Student: The target is the addiction module toxin RelE: MEINKTSKFTKSAKRLAKRYKKFTNDLITLNNELQNGVKTSIDLGDNFYKIRLKNSSNLSGKSGGFRVVYFLKTNENEIYLLDIYSKNDVSNISKDKLIQLAKASHLIQ

The starting minibinder is: GEEEEVEAGDRYLRPLLRRVEEGNDPLAKAAERAAANGRYTRASRIAMTRWQLSDDPSEKMPKPQ

Where do they meet?

Tutor: Along the target's helical stretches from Ser7 to Asn36 and the strand before them. Binder helix 1 faces the target's lysines and Arg15, helix 3 lays Met48 and Trp51 against a largely hydrophobic surface, and the tail reaches the strand. Every structure and outcome here is computed, not measured. Each variant edits the best binder so far, the parent, and only improvements carry forward.

Student: With arginine in place of Glu2, leucine in place of Ala31 and alanine in place of Lys63, would binding remain the same?

Tutor: No, it is predicted to decrease. Glu2's salt bridges to target Lys8 and Arg15 disappear, as does Lys63's hydrogen bond to target Met1. Arginine may be repelled by that positive patch, though its effect isn't isolated.

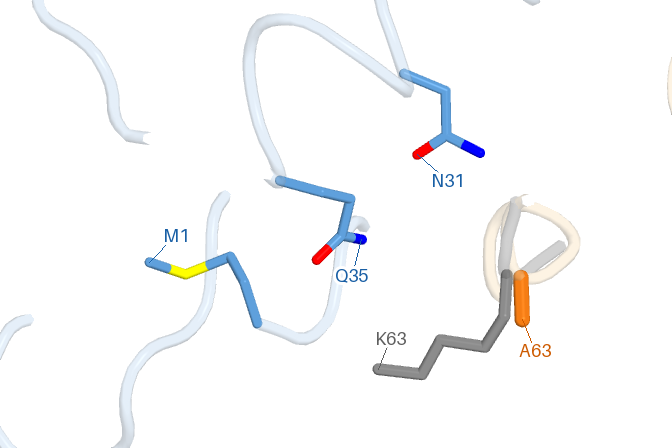
Alanine in place of Lys63 near target Met1, Asn31 and Gln35, with the old side chain gray, the new orange and target residues blue. These views use one predicted model apiece and draw its polar contacts as dashes; the text follows the consensus of the predictions, so the two can differ.

Student: Is binding gained or reduced with leucine in place of Pro64?

Tutor: Gained, in the prediction. Proline lies against target Asn31, Asn32 and Gln35; leucine, in a shifted pose, meets Asn31 and Ile28, plausibly a better hydrophobic partner. Binder Thr49 gains a hydrogen bond to target Thr24, although helix 1 loses salt bridges. This becomes the parent.

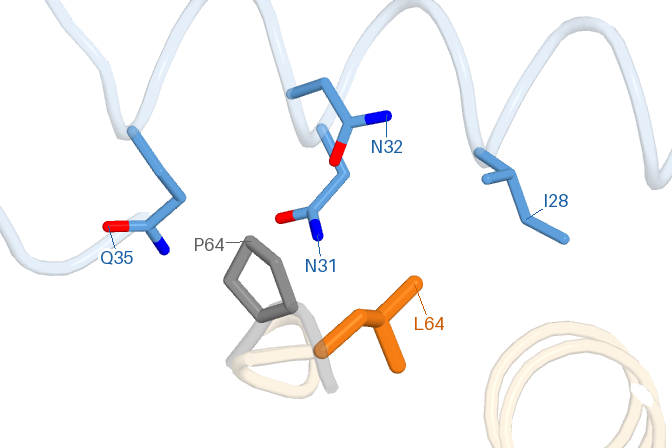
Leucine in place of Pro64 near target Ile28, Asn31, Asn32 and Gln35.

Student: Would tryptophan in place of Gln52 and glutamate in place of Asp55 improve our hit?

Tutor: No, a predicted setback. Gln52 touches target Leu27; tryptophan adds Ala13, Phe23 and others, while Glu55 keeps the salt bridge to target Lys14. But binder Met48 and Thr49 lose target Thr24, so the large ring may displace its neighbours.

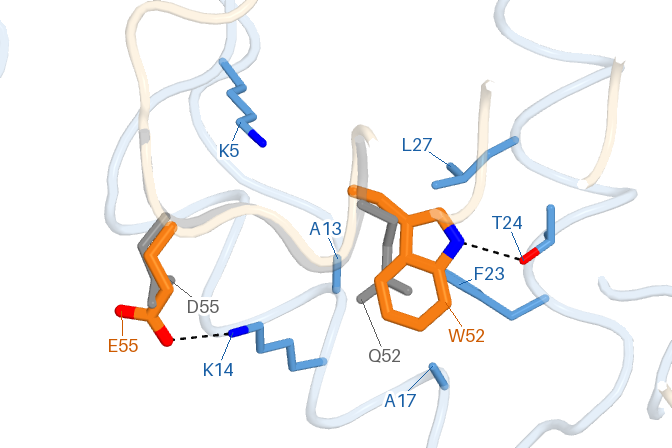
Tryptophan in place of Gln52 and glutamate in place of Asp55 near target Lys14, Phe23 and Thr24.

Student: Would one anticipate weaker binding with serine in place of Thr49, glutamate in place of Pro57 and glutamine in place of Pro62?

Tutor: Yes, weaker binding is expected. The binder sits differently, without Thr49's hydrogen bond to target Thr24 or Pro62's backbone bond to target Asn31. Removing prolines may slacken the tail.

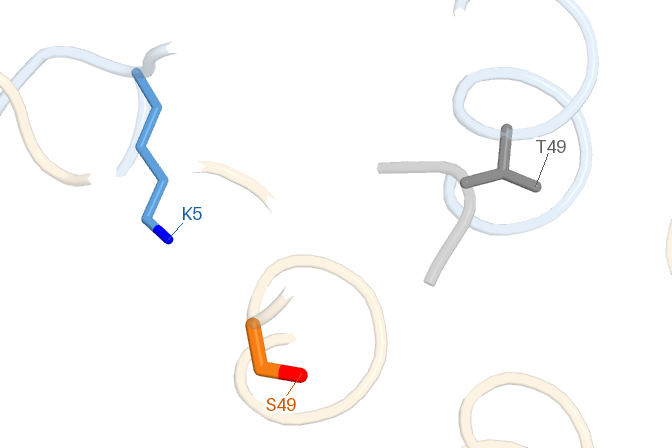
Serine in place of Thr49 near target Lys5, with the parent overlaid on the new pose.

Student: How do glycine in place of Met48, methionine in place of Gln52 and tyrosine in place of Leu64 look for binding?

Tutor: Very poor; modelled binding deteriorates sharply. Glycine cannot reproduce Met48's packing against target Thr24, Leu27, Ile28 and Asn31, and Tyr64 finds no lasting partner. Met52 reaches target Phe9, but the pose shifts and binder Trp51 loses target Phe9 and Leu81.

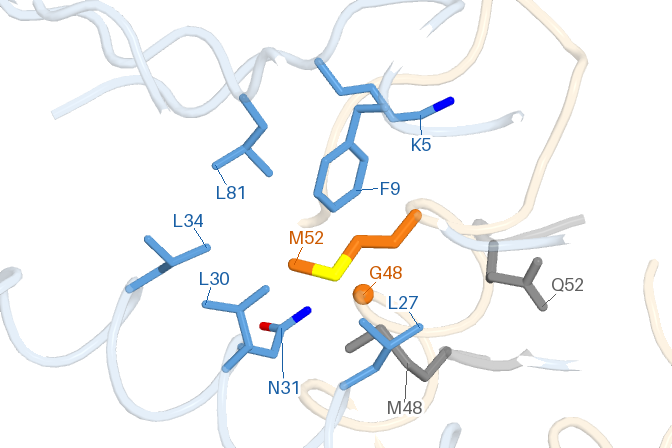
Glycine in place of Met48 and methionine in place of Gln52 near target Phe9, Leu27 and Asn31.

Student: With arginine in place of Lys60, glutamate in place of Met61 and phenylalanine in place of Gln65, is binding tightened or loosened?

Tutor: Greatly loosened, by the prediction, and no reliable pose emerges. The parent's Met61 pairs backbones with target Ile3 and rests against it, a spot that may suit a charge poorly.

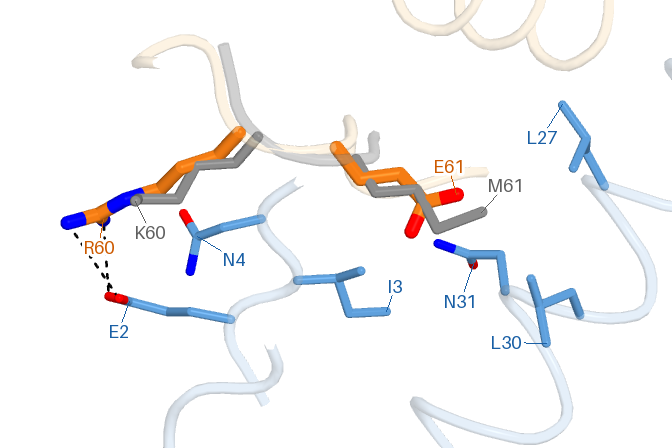
Arginine in place of Lys60 and glutamate in place of Met61 near target Glu2, Ile3 and Asn4.

Student: With phenylalanine in place of Leu53, leucine in place of Asp55 and methionine in place of Gln65, would binding stay the same?

Tutor: No, it is predicted to fall steeply. Phenylalanine leans on target Lys14, but Leu53's backbone hydrogen bond and Asp55's salt bridge to it are gone. That lysine probably needs its polar partners.

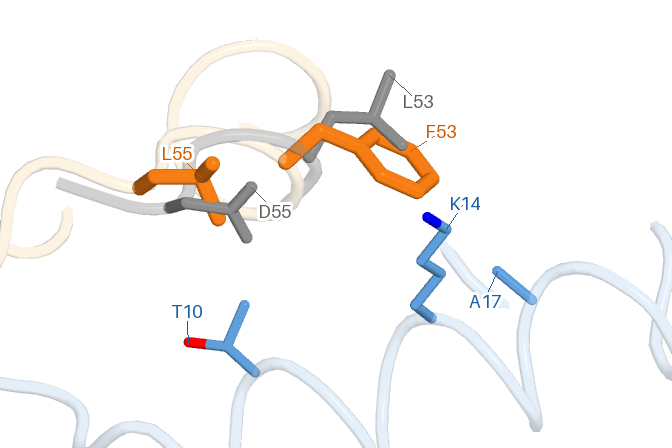
Phenylalanine in place of Leu53 and leucine in place of Asp55 near target Thr10, Lys14 and Ala17.

Student: Is binding gained or reduced with asparagine in place of Asp10?

Tutor: Neither; predicted binding is about unchanged, and the parent stays. Asp10 has no stable contact in this parent, and asparagine only grazes target Lys21 and Thr24.

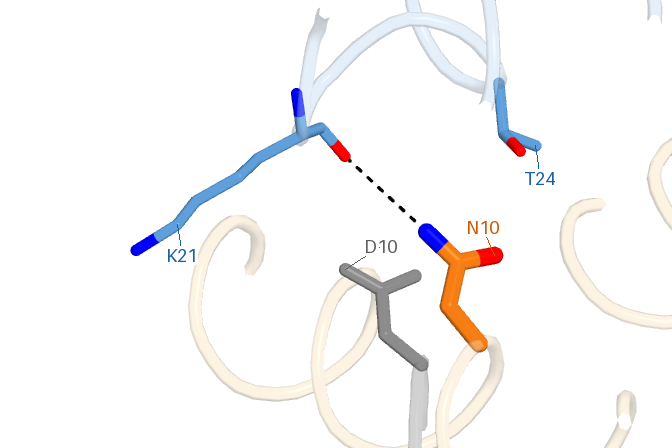
Asparagine in place of Asp10 near target Lys21 and Thr24, with the parent overlaid on the new pose.

Student: Would phenylalanine in place of Lys63 improve on the parent?

Tutor: No, a computed setback. Lysine only brushes target Met1 and Gln35, whereas phenylalanine settles against Gln35, so the contacts don't explain the loss.

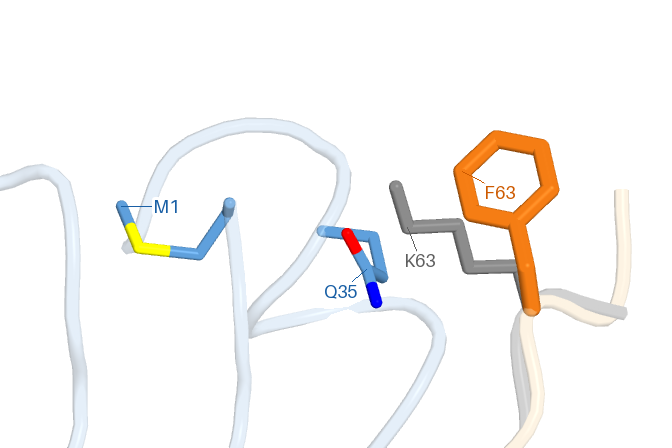
Phenylalanine in place of Lys63 near target Met1 and Gln35.

Student: Would one anticipate weaker binding with glutamate in place of Arg45, serine in place of Gln52 and glycine in place of Leu64?

Tutor: Yes, far weaker binding is expected. Position 45 loses its hydrogen bond to target Asn25, Ser52 hardly reaches target Leu27, and Gly64 gives up target Ile28. The smaller residues probably leave hydrophobic surface uncovered.

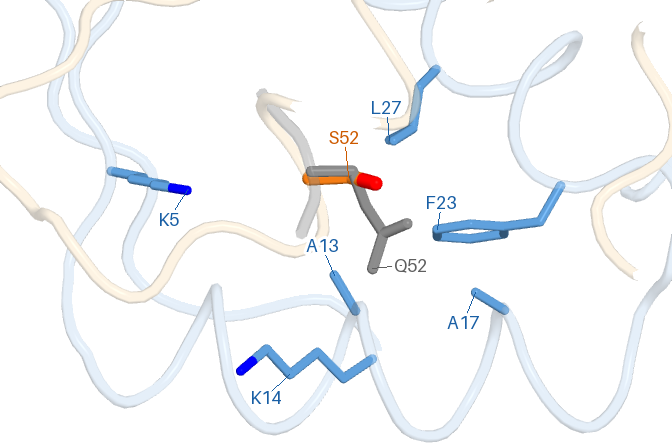
Serine in place of Gln52 near target Lys5, Ala13 and Leu27.

Student: How do phenylalanine in place of Met61, valine in place of Leu64 and isoleucine in place of Gln65 look?

Tutor: Very poor; predicted binding drops steeply, with no trustworthy pose to inspect. A rigid ring may not fit where flexible methionine meets target Ile3, but any of these edits could contribute.

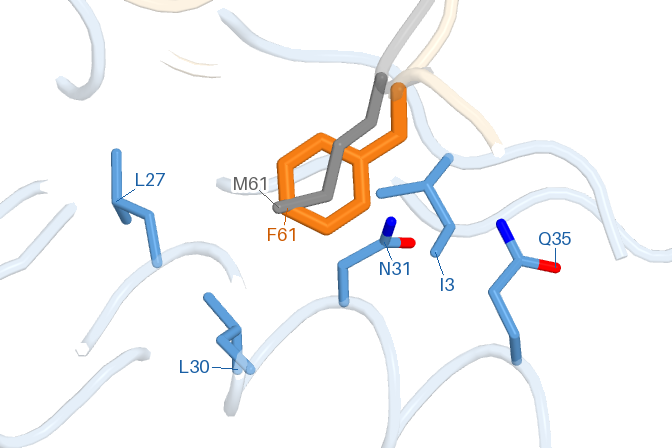
Phenylalanine in place of Met61 near target Ile3, Leu27 and Asn31.

Student: With valine in place of both Leu53 and Leu64, is binding tightened or loosened?

Tutor: Much loosened, as modelled. Both valines keep the leucines' contacts, but the pose shifts and binder Met48 loses target Asn31. That explains little; valine's lower helix propensity at 53 might matter.

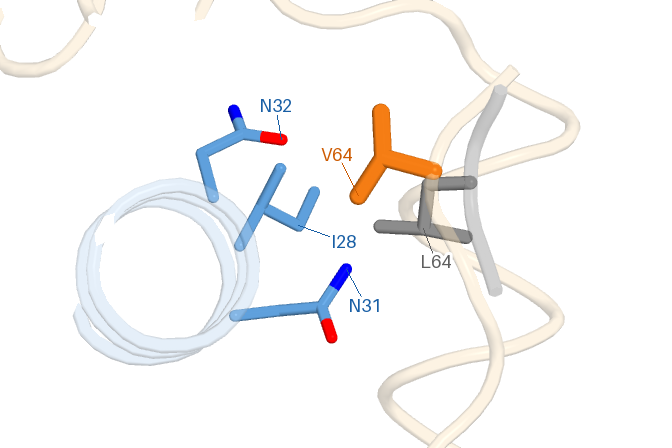
Valine in place of Leu64 near target Ile28, Asn31 and Asn32.

Student: If valine in place of Ser54 were the only difference, would binding remain the same?

Tutor: No, it is predicted to decrease. The backbone hydrogen bond to target Lys5 survives, so contacts offer no reason. Perhaps a branched side chain strains this loop.

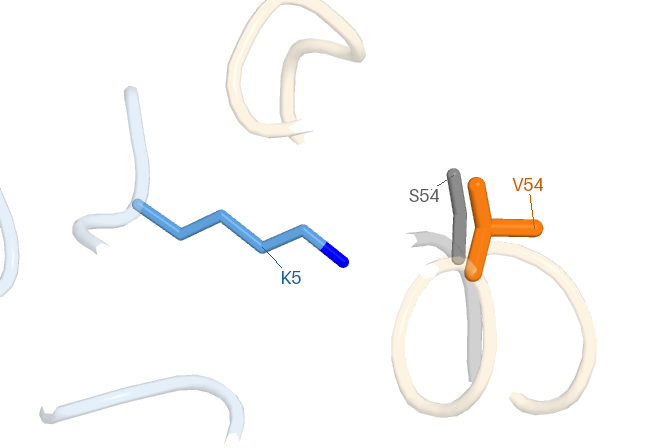
Valine in place of Ser54 near target Lys5.

Student: Is binding gained or reduced with aspartate in place of Asn24, asparagine in place of Gln52 and alanine in place of Glu59?

Tutor: Greatly reduced, in the prediction. Asn52 keeps target Leu27 and trades a backbone bond to target Lys5 for contact with Ala13. Binder positions 24 and 59 have no lasting target contact either way, leaving the cause unclear.

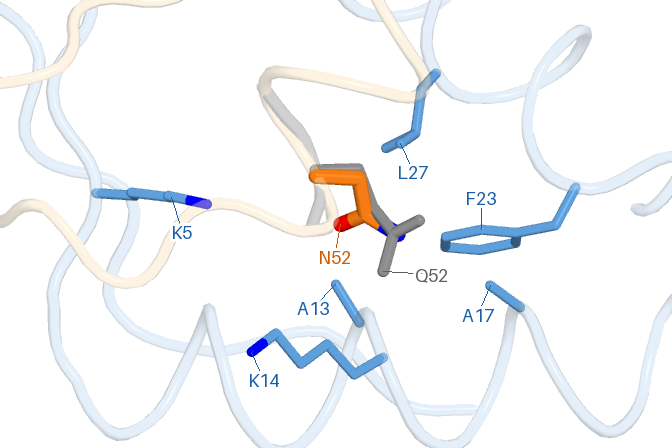
Asparagine in place of Gln52 near target Lys5, Ala13 and Leu27.

Student: Would isoleucine in place of Ser44, with glutamine in place of both Leu53 and Ser54, improve our hit?

Tutor: No, a large predicted setback, without a dependable pose. The parent's Leu53 and Ser54 make backbone bonds to target Lys14 and Lys5, and the edits may disturb that geometry.

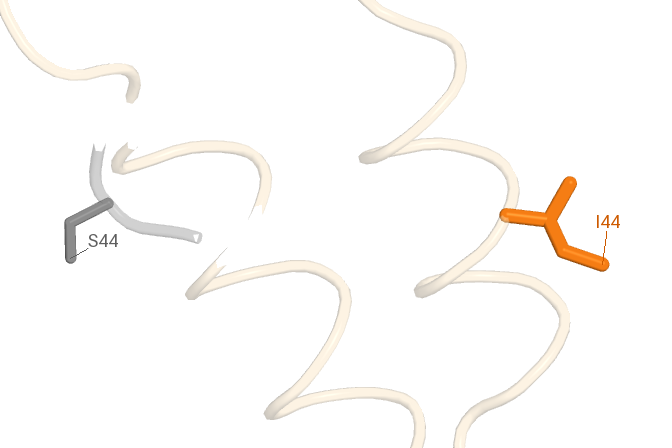
Isoleucine in place of Ser44, overlaid on the parent's pose, with no target residue near enough to draw.

Student: Would one anticipate weaker binding with leucine in place of Thr49 and asparagine in place of Gln52?

Tutor: No, better binding is expected, and both edits enter the parent. Leu49 gives up the hydrogen bond to target Thr24, while Asn52 again lies against target Ala13 and Leu27. Leucine may stabilize helix 3, but neither edit is isolated, and Asn52 also appears in a much poorer variant.

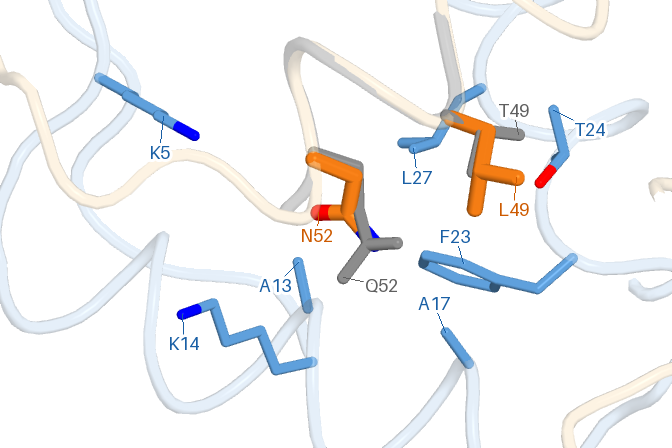
Leucine in place of Thr49 and asparagine in place of Gln52 near target Ala13, Thr24 and Leu27.

Student: How do leucine in place of Gly9, glutamate in place of Asn52 and alanine in place of Leu53 look?

Tutor: Poor; modelled binding deteriorates. Leu9 finds no steady partner, and Ala53 keeps the backbone bond to target Lys14. Glu52 leaves target Ala13 for Phe23 and Thr24, and a charge beside target Phe23 and Leu27 may be costly.

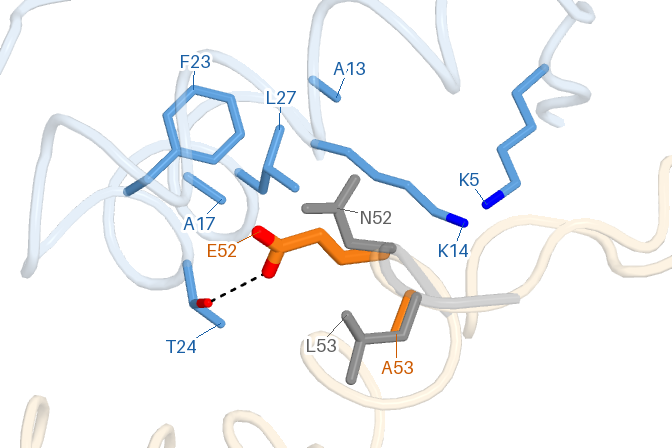
Glutamate in place of Asn52 and alanine in place of Leu53 near target Lys14, Phe23 and Leu27.

Student: With proline in place of Leu64, is binding tightened or loosened?

Tutor: Seemingly neither, by the prediction, so the parent stays. Proline exchanges target Ile28 for Gln35, and binder Met61 gains target Leu27. Leucine's earlier advantage apparently depends on the surrounding sequence.

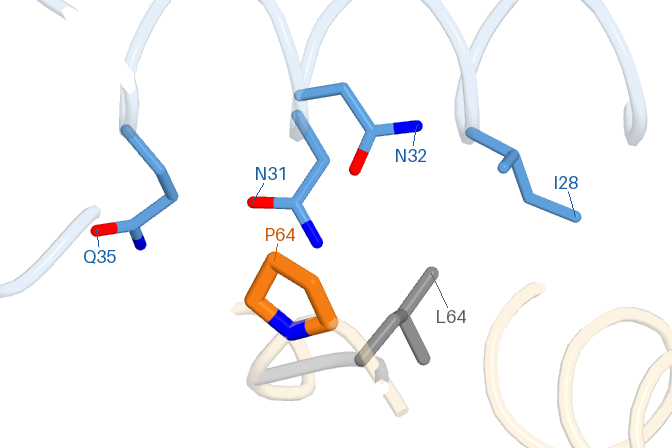
Proline in place of Leu64 near target Ile28, Asn31 and Gln35.

Student: With alanine in place of Pro15, leucine in place of Pro57 and proline in place of Leu64, would binding remain the same?

Tutor: No, it is predicted to increase, and all three carry forward. Pro57 only skims target Lys5, whereas leucine lies along Lys5, Thr6 and Ser7. The pose shifts, and helix 1 regains target Lys8, Lys11 and Arg15. Pro64 alone is about neutral, so Leu57 plausibly helps, though Ala15, without touching the target, may steady helix 1.

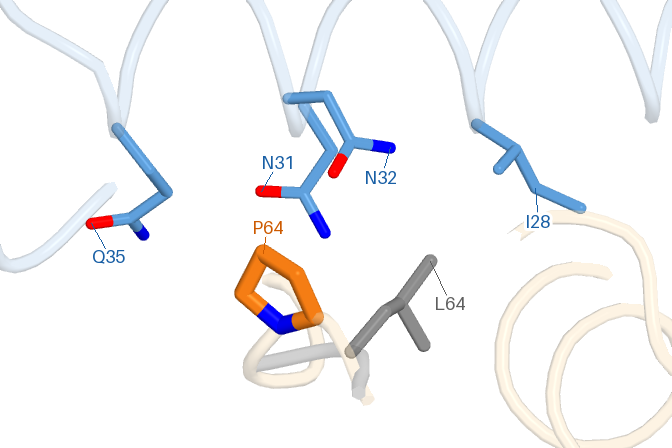
Proline in place of Leu64 near target Ile28, Asn31, Asn32 and Gln35.

Student: Which design is best overall?

Tutor: That variant, predicted to bind far better than the start, with a confidently modelled interface. Its net edits give Ala15, Leu49, Asn52 and Leu57: GEEEEVEAGDRYLRALLRRVEEGNDPLAKAAERAAANGRYTRASRIAMLRWNLSDDLSEKMPKPQ

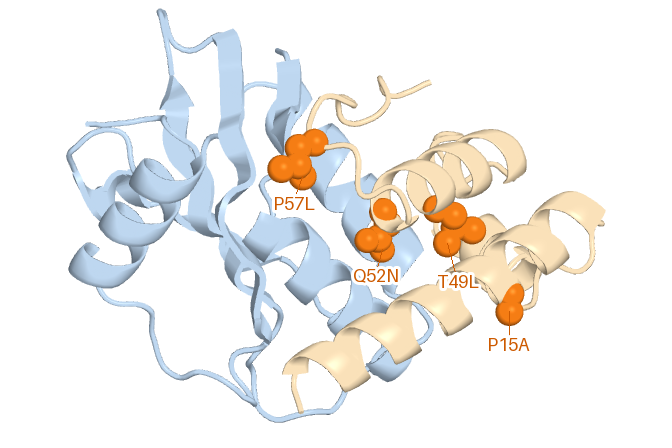
The final complex, with the target pale blue, the binder pale orange and side chains that differ from the start as orange spheres.

Student: What does this target want from a binder?

Tutor: The predictions favor a hydrophobic centre, with binder Met48 on target Leu27 and Ile28, and binder Trp51 on target Phe9 and Leu81. Beside it they favor compact, neutral Asn52 together with Leu49. Acidic binder residues complement the positive face: Glu2 meets target Lys8 and Arg15, and Asp55 meets target Lys14. In the tail, the favored design has small Ser54, Leu57 along target Lys5 to Ser7, flexible Met61 against target Ile3, and proline at 64, where leucine also serves.

The predictions argue against valine at 54 and phenylalanine at 63. Less certainly, since these edits come in groups, they discourage stripping Met48, replacing Met61, removing the acids at 2 and 55, or putting bulk or charge at 52.